# Designing a minibinder against a PemK-like plasmid maintenance toxin

The target is a plasmid maintenance toxin (PemK-like) from Hyphomicrobiales, possibly a single domain of it: MLPAEIKVGHVFRYSYLWHWQHREGREEGDKDRPCLVLALVAMQEDGSPVVRVLPITHSPPSDPDDAIEIPAAVKLRLRLDGERSWIVLTESNRFAWPGPDIRPLETESGYYGPLPPSLFAAVKRRFIAIATGQAHTSTSRTA

The starting design is a 65-residue minibinder: SEARAADDRRMARVYLAFDVLLLKYDVKVENGRLIADDWGGISPRDLRRLRRDLREIAPYRRRRQ

All structures and outcomes here are computed predictions, unverified by measurement.

## The binder's helices

Q: How does binding look with tyrosine in place of binder Leu16, glutamine in place of Arg61 and aspartate in place of Arg62?

A: Poor; predicted binding deteriorates, and the starting design stays. In the binder's first helix, Leu16 rests against target Phe127, Ala131 and His136. Tyrosine loses His136 and the binder shifts, so the ring may fit badly. Both second-helix substitutions only graze the target, though they could share the blame.

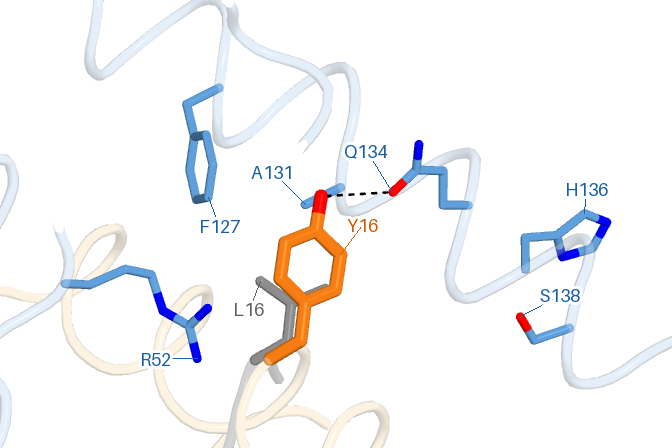
Tyrosine (orange) in place of binder Leu16 (gray), with target residues including Phe127, Ala131 and His136 in blue. Each close-up shows one of several predicted models, with close polar atoms joined by dashes; only those that persist from model to model count as bonds in the text.

Q: Would valine in place of binder Ala12 and glutamine in place of Tyr60 likely compromise the hold on the target?

A: Unlikely; the predicted hold stays about the same, and neither is kept. Valine settles against target Ser138, which alanine only brushes, without evident benefit. Binder position 60 makes no lasting contact with either side chain.

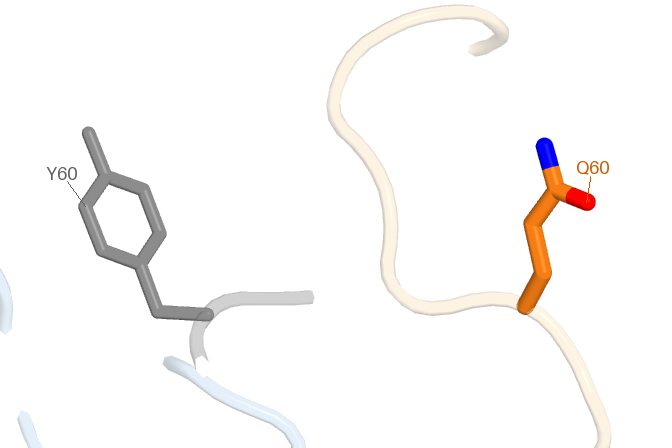
Glutamine in place of binder Tyr60, with the old binder laid onto the new pose and no target residue close enough to draw.

Q: True or false: isoleucine in place of binder Leu23 and glutamine in place of Pro59 make a weaker binder.

A: False; it is predicted to be stronger and becomes the best design so far. Isoleucine keeps leucine's nonpolar partners, target Leu38, Ala39, Phe127 and Ile128, and adds Lys124. The pose moves, bringing binder Val20 against target Phe127 and Ile128. Binder position 59 has no steady contact, but removing proline may stabilize the second helix, so either substitution could be responsible.

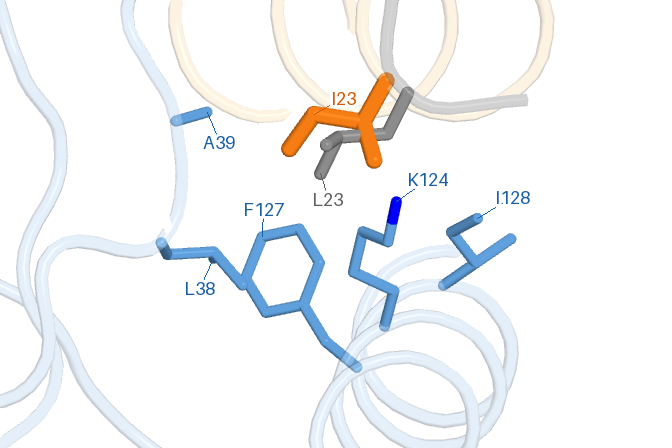
Isoleucine in place of binder Leu23, with target Leu38, Ala39, Lys124, Phe127 and Ile128.

## Around target Val41, Arg52 and Arg94

Q: Does methionine in place of binder Tyr15 leave binding better or worse than in the best design so far?

A: Neither; predicted binding is about equal, and tyrosine stays. Both side chains lie against target Arg94, which suggests that this contact needs neither a ring nor a hydroxyl.

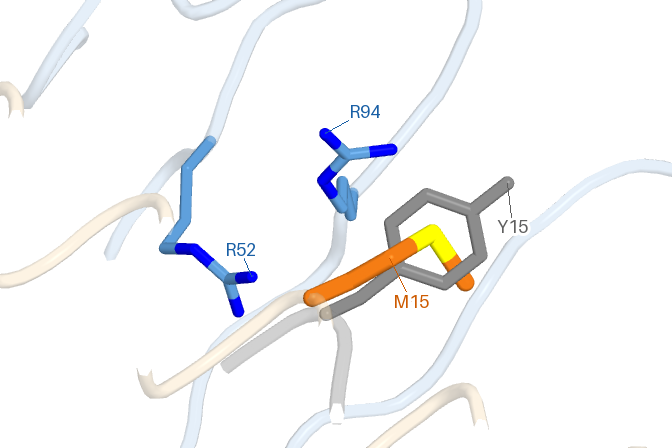
Methionine in place of binder Tyr15, with target Arg52 and Arg94.

Q: Which way does affinity move with phenylalanine in place of both binder Tyr15 and Lys24, and serine in place of Asn31?

A: Downward, by prediction, so none is kept. Binder Phe15 still meets target Arg94, binder Phe24 engages target Ile128 more fully than lysine does, and binder position 31 still skims target Met43. Binder Val20 loses target Phe127, but the contacts identify no clear culprit.

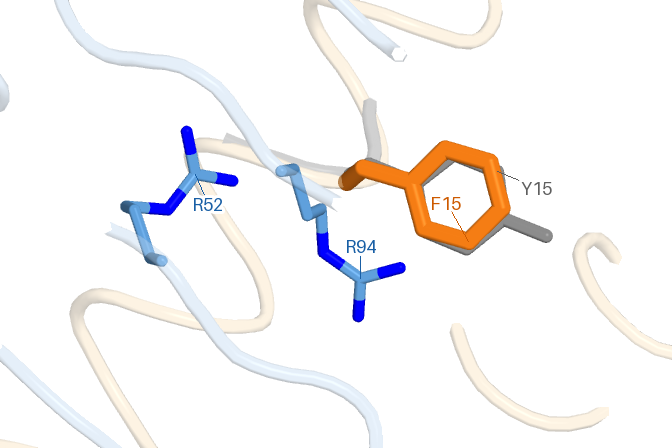
Phenylalanine in place of binder Tyr15, with target Arg52 and Arg94.

Q: Is the variant with valine in place of binder Asp19 predicted to be the better binder?

A: Yes, predicted far better, and it becomes the best design so far. Aspartate lies against target Val41 and forms salt bridges with target Arg52 and Arg94. Valine trades these for target Ala39 and Phe127. As the binder resettles, its Tyr15 gains target Val50, and its Phe18 and Val29 take over from its Leu22 against target Val41. Stripping water from a carboxylate is costly, and beside this nonpolar surface the salt bridges probably fail to repay that cost.

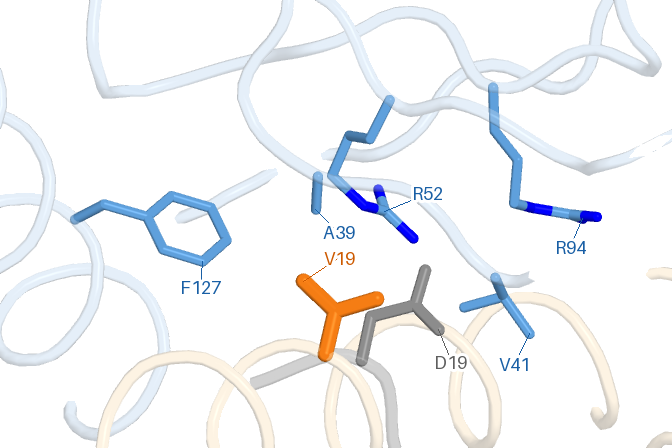
Valine in place of binder Asp19, with target Ala39, Val41, Arg52, Arg94 and Phe127.

Q: How does isoleucine in place of binder Leu22 look for binding?

A: Very poor; predicted binding deteriorates sharply, and leucine stays. Leucine only brushes target Leu40 and Val41, and isoleucine only Leu40, which hardly explains so large a loss. Branching next to the backbone may disturb the helix here.

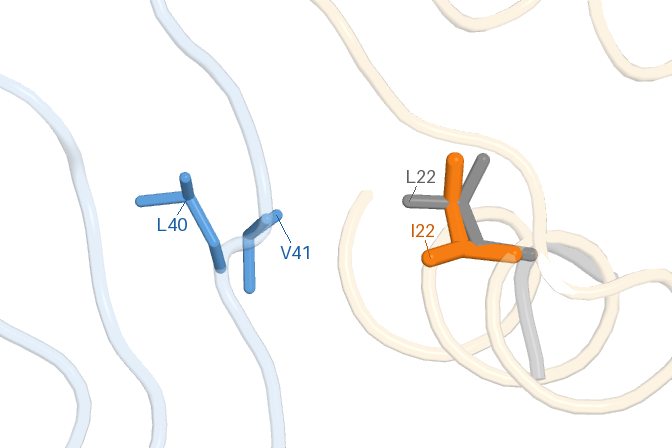
Isoleucine in place of binder Leu22, with target Leu40 and Val41.

Q: Would leucine in place of binder Ala12 and tyrosine in place of Phe18 likely compromise the binder's hold?

A: Yes, the predicted hold is far weaker, and both are dropped. The variant cannot be placed reliably on the target. Binder Ala12 lies near target Arg94 and Ser140, where leucine might crowd, while binder Phe18 rests on target Val41, which cannot hydrogen-bond to an added hydroxyl. Either could be the cause.

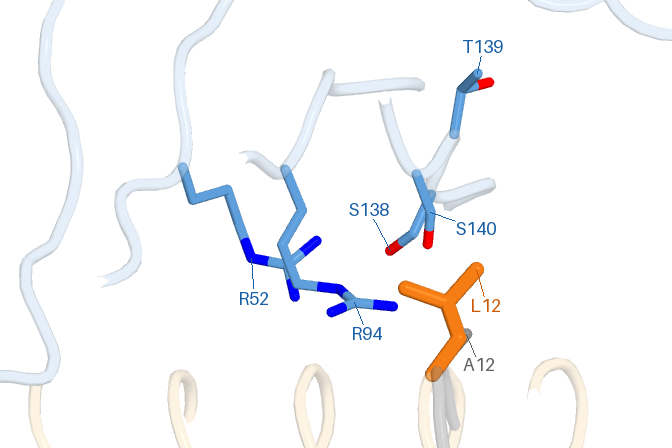
Leucine in place of binder Ala12, laid onto the earlier design's pose, with target Arg94, Ser138 and Ser140.

Q: True or false: tryptophan in place of binder Tyr15 and isoleucine in place of Val19 weaken binding.

A: False; predicted binding barely shifts, and neither is kept. Tryptophan retains target Val50 and Arg94 and adds Val41. Isoleucine retains target Ala39 and Phe127 and adds Arg52. The larger pair seems to fit, but touching more of the target brings no net gain.

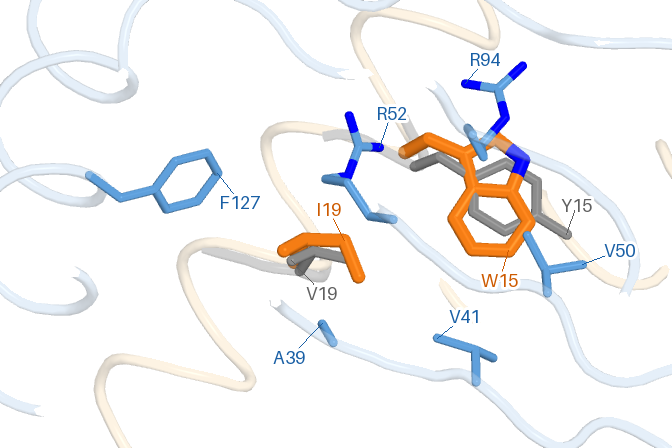
Tryptophan in place of binder Tyr15 and isoleucine in place of Val19, with target Ala39, Val41, Val50, Arg52, Arg94 and Phe127.

## The nonpolar face and the target's Met43 loop

Q: Is binding better or worse with leucine in place of binder Ile23, glycine in place of Asn31 and methionine in place of Arg61?

A: Better, by prediction, making this the best design so far. The restored leucine has the same partners as isoleucine: target Leu38, Lys124, Phe127 and Ile128. Glycine preserves a backbone hydrogen bond to target Ala42. Methionine gives up arginine's hydrogen bond to the backbone of target Ser48, stays against Met43 and adds Gln44. An uncharged chain may suit that loop, but its effect is not isolated.

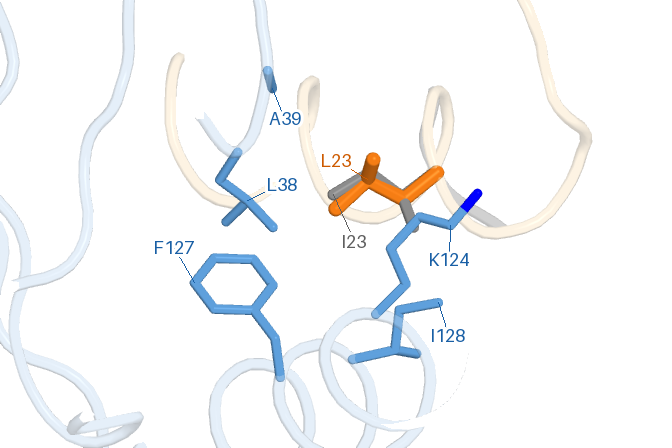
Leucine in place of binder Ile23, with target Leu38, Lys124, Phe127 and Ile128.

Q: Which way does affinity move with arginine in place of both binder Tyr15 and Met61, and lysine in place of Arg51?

A: Downward in the prediction, so all three are dropped. Binder Arg15 loses target Val50 and puts a positive charge beside target Arg94, a plausible repulsion. Binder Arg61 exchanges packing against target Met43 and Gln44 for a hydrogen bond to the Met43 backbone, which may also matter. Binder position 51 has no stable contact either way.

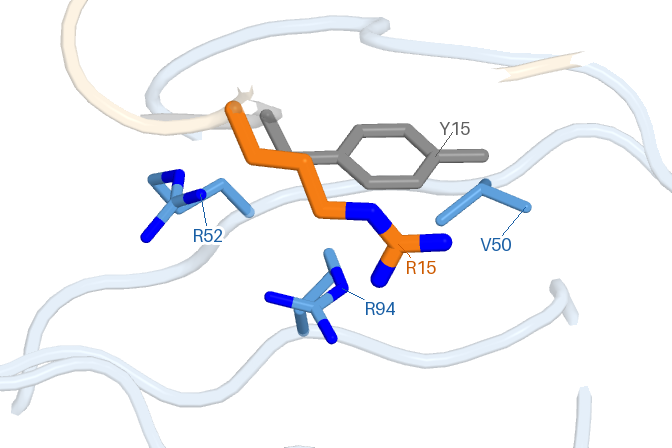
Arginine in place of binder Tyr15, with target Val50, Arg52 and Arg94.

Q: Is the variant with glycine in place of binder Tyr15, asparagine in place of Leu23 and phenylalanine in place of Met61 predicted to bind better?

A: No, predicted far worse, and it is discarded. No dependable pose emerges, so the reasons are conjecture. Glycine removes the side chain covering target Val50 and Arg94 and may loosen the helix. Asparagine offers a polar amide to target Leu38, Phe127 and Ile128, and phenylalanine may fit poorly by target Met43.

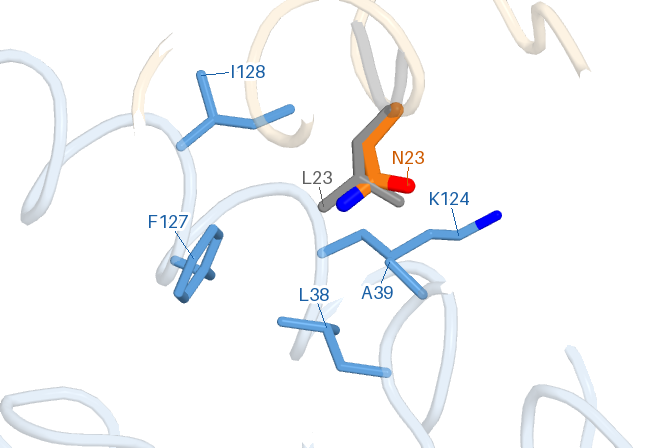
Asparagine in place of binder Leu23, laid onto the earlier design's pose, with target Leu38, Phe127 and Ile128.

Q: How do threonine in place of binder Val19 and asparagine in place of Gly31 look for binding?

A: Unremarkable, with predicted binding about unchanged, and neither is kept. Threonine leaves target Ala39 for Val41, Arg52 and Phe127. It is close to valine in shape, and its hydrogen bond to target Arg52 may offset its polarity. Binder position 31 loses its backbone bond to target Ala42 and only skims Met43.

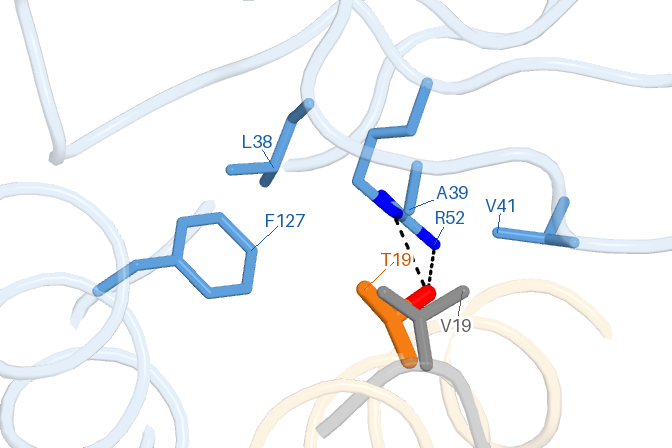
Threonine in place of binder Val19, with target Ala39, Val41, Arg52 and Phe127.

Q: Would asparagine in place of binder Gly31, on its own, likely compromise the hold?

A: Unlikely; the modelled hold stays about the same, and glycine remains. Asparagine keeps the backbone bond to target Ala42, and also leans on target Glu45 and hydrogen-bonds to its backbone, without apparent reward. The earlier gain that brought in glycine therefore probably owes more to binder Met61 or Leu23.

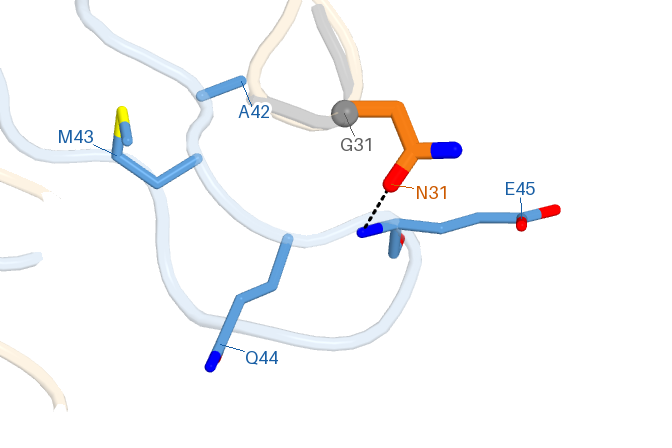
Asparagine in place of binder Gly31, with target Ala42, Met43, Gln44 and Glu45.

## The target's helix and strand edge

Q: True or false: valine in place of binder Leu16 makes a weaker binder.

A: True, it is predicted to be weaker, so leucine stays. Valine keeps target His136 but loses Phe127 and Ala131, probably because it is too short to reach the target's helix. Binder Val29 also loses its backbone bond to target Ala42.

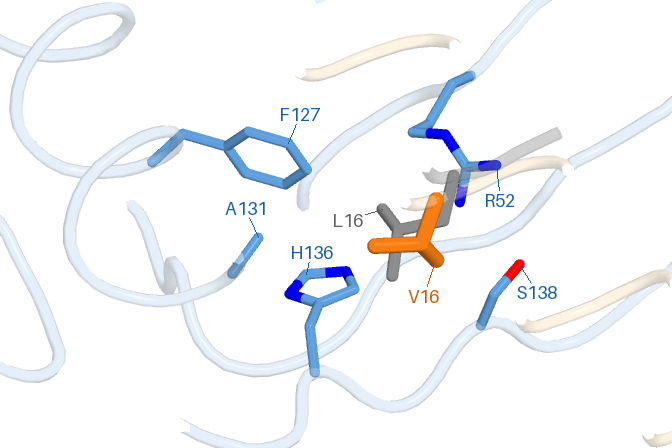
Valine in place of binder Leu16, with target Phe127, Ala131 and His136.

Q: Does arginine in place of binder Val19 leave binding better or worse than in the best design so far?

A: Far worse, by prediction, and valine stays. The variant finds no trustworthy placement. Valine sits against target Ala39, where a long, positive side chain would probably be crowded and repelled by target Arg52 and Arg94.

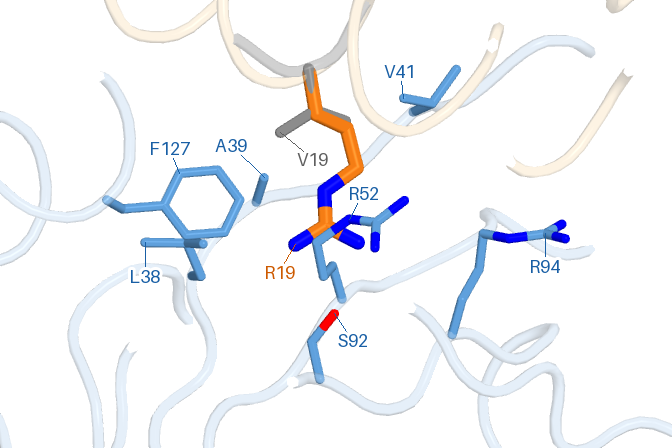
Arginine in place of binder Val19, laid onto the earlier design's pose, with target Ala39, Arg52, Arg94 and Phe127.

Q: Which way does affinity move with isoleucine in place of binder Gly32?

A: Steeply downward in the prediction, so glycine stays. This loop glycine forms backbone hydrogen bonds with target Ala42 and Met43, whereas the variant's position on the target is uncertain. Glycine can adopt backbone angles that isoleucine resists, so the substitution may distort the loop or block its close approach.

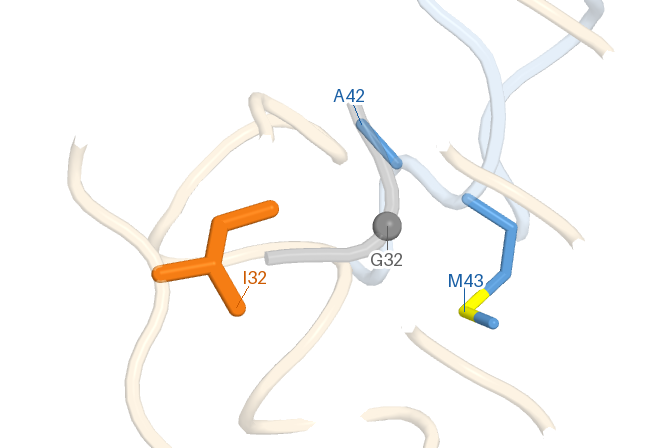
Isoleucine in place of binder Gly32, laid onto the earlier design's pose, with target Ala42 and Met43.

Q: Is the variant with glutamine in place of both binder Leu16 and Glu30 predicted to be the better binder?

A: No, predicted far worse, and neither is kept. Binder Gln16 retains target Ala131 and His136 and hydrogen-bonds to target Arg52, but loses Phe127. Binder position 30 loses only a glancing touch on target Ala42. The lost nonpolar packing seems the likelier cause, since the tyrosine and valine variants at binder position 16 also lose target Phe127.

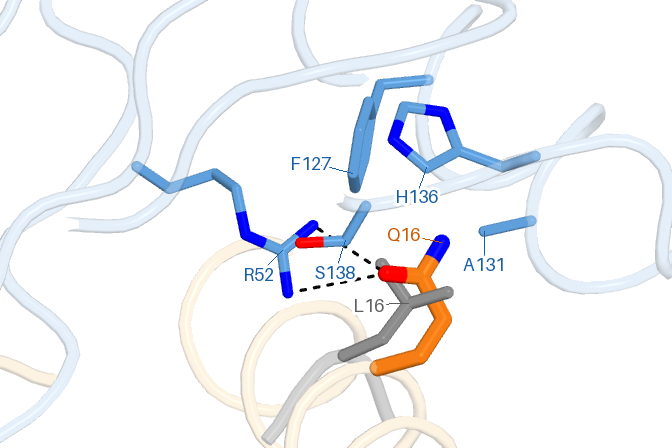
Glutamine in place of binder Leu16, with target Arg52, Phe127, Ala131 and His136.

## The whole interface

The best design overall is: SEARAADDRRMARVYLAFVVLLLKYDVKVEGGRLIADDWGGISPRDLRRLRRDLREIAQYMRRRQ

It is predicted to bind far better than the start, in a confidently modelled pose. It carries valine in place of Asp19, glycine in place of Asn31, glutamine in place of Pro59 and methionine in place of Arg61.

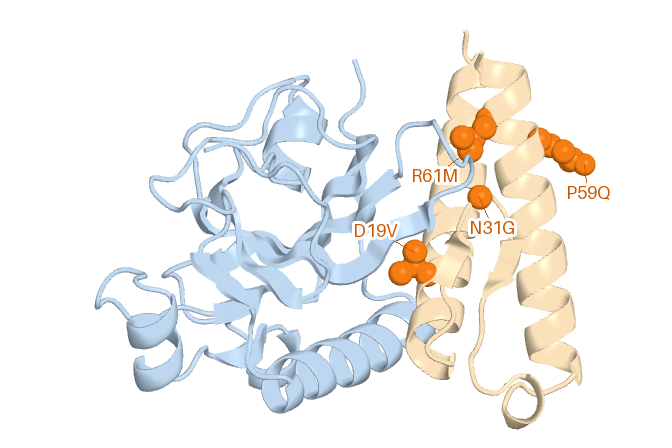
The final complex, with the target pale blue, the binder pale orange and side chains that differ from the start as orange spheres.

The predictions favor a largely nonpolar face on the binder's first helix. Binder position 16 does best with leucine, reaching target Phe127, Ala131 and His136. Binder position 23 takes leucine or isoleucine against target Leu38, Phe127 and Ile128. Binder position 19 favors a compact, uncharged side chain such as valine, with isoleucine and threonine tolerated in the combinations tried. Binder position 15 suits a large, uncharged residue against target Arg94, while binder Phe18 and Val20 cover target Val41 and Ile128, respectively.

Beyond that helix, the favored design pairs the backbone of its residues 29, 31 and 32 with target Ala42 and Met43, with glycine at 32 and either glycine or asparagine at 31. Binder Leu54, Ile57 and Met61 gather nonpolar side chains around target Met43.

In the binder, the predictions argue against aspartate or arginine at 19, valine at 16, and isoleucine at 22 or 32. Less certainly, because other substitutions accompany them, they disfavor tyrosine or glutamine at 16, asparagine at 23, arginine or glycine at 15, and leucine at 12 paired with tyrosine at 18.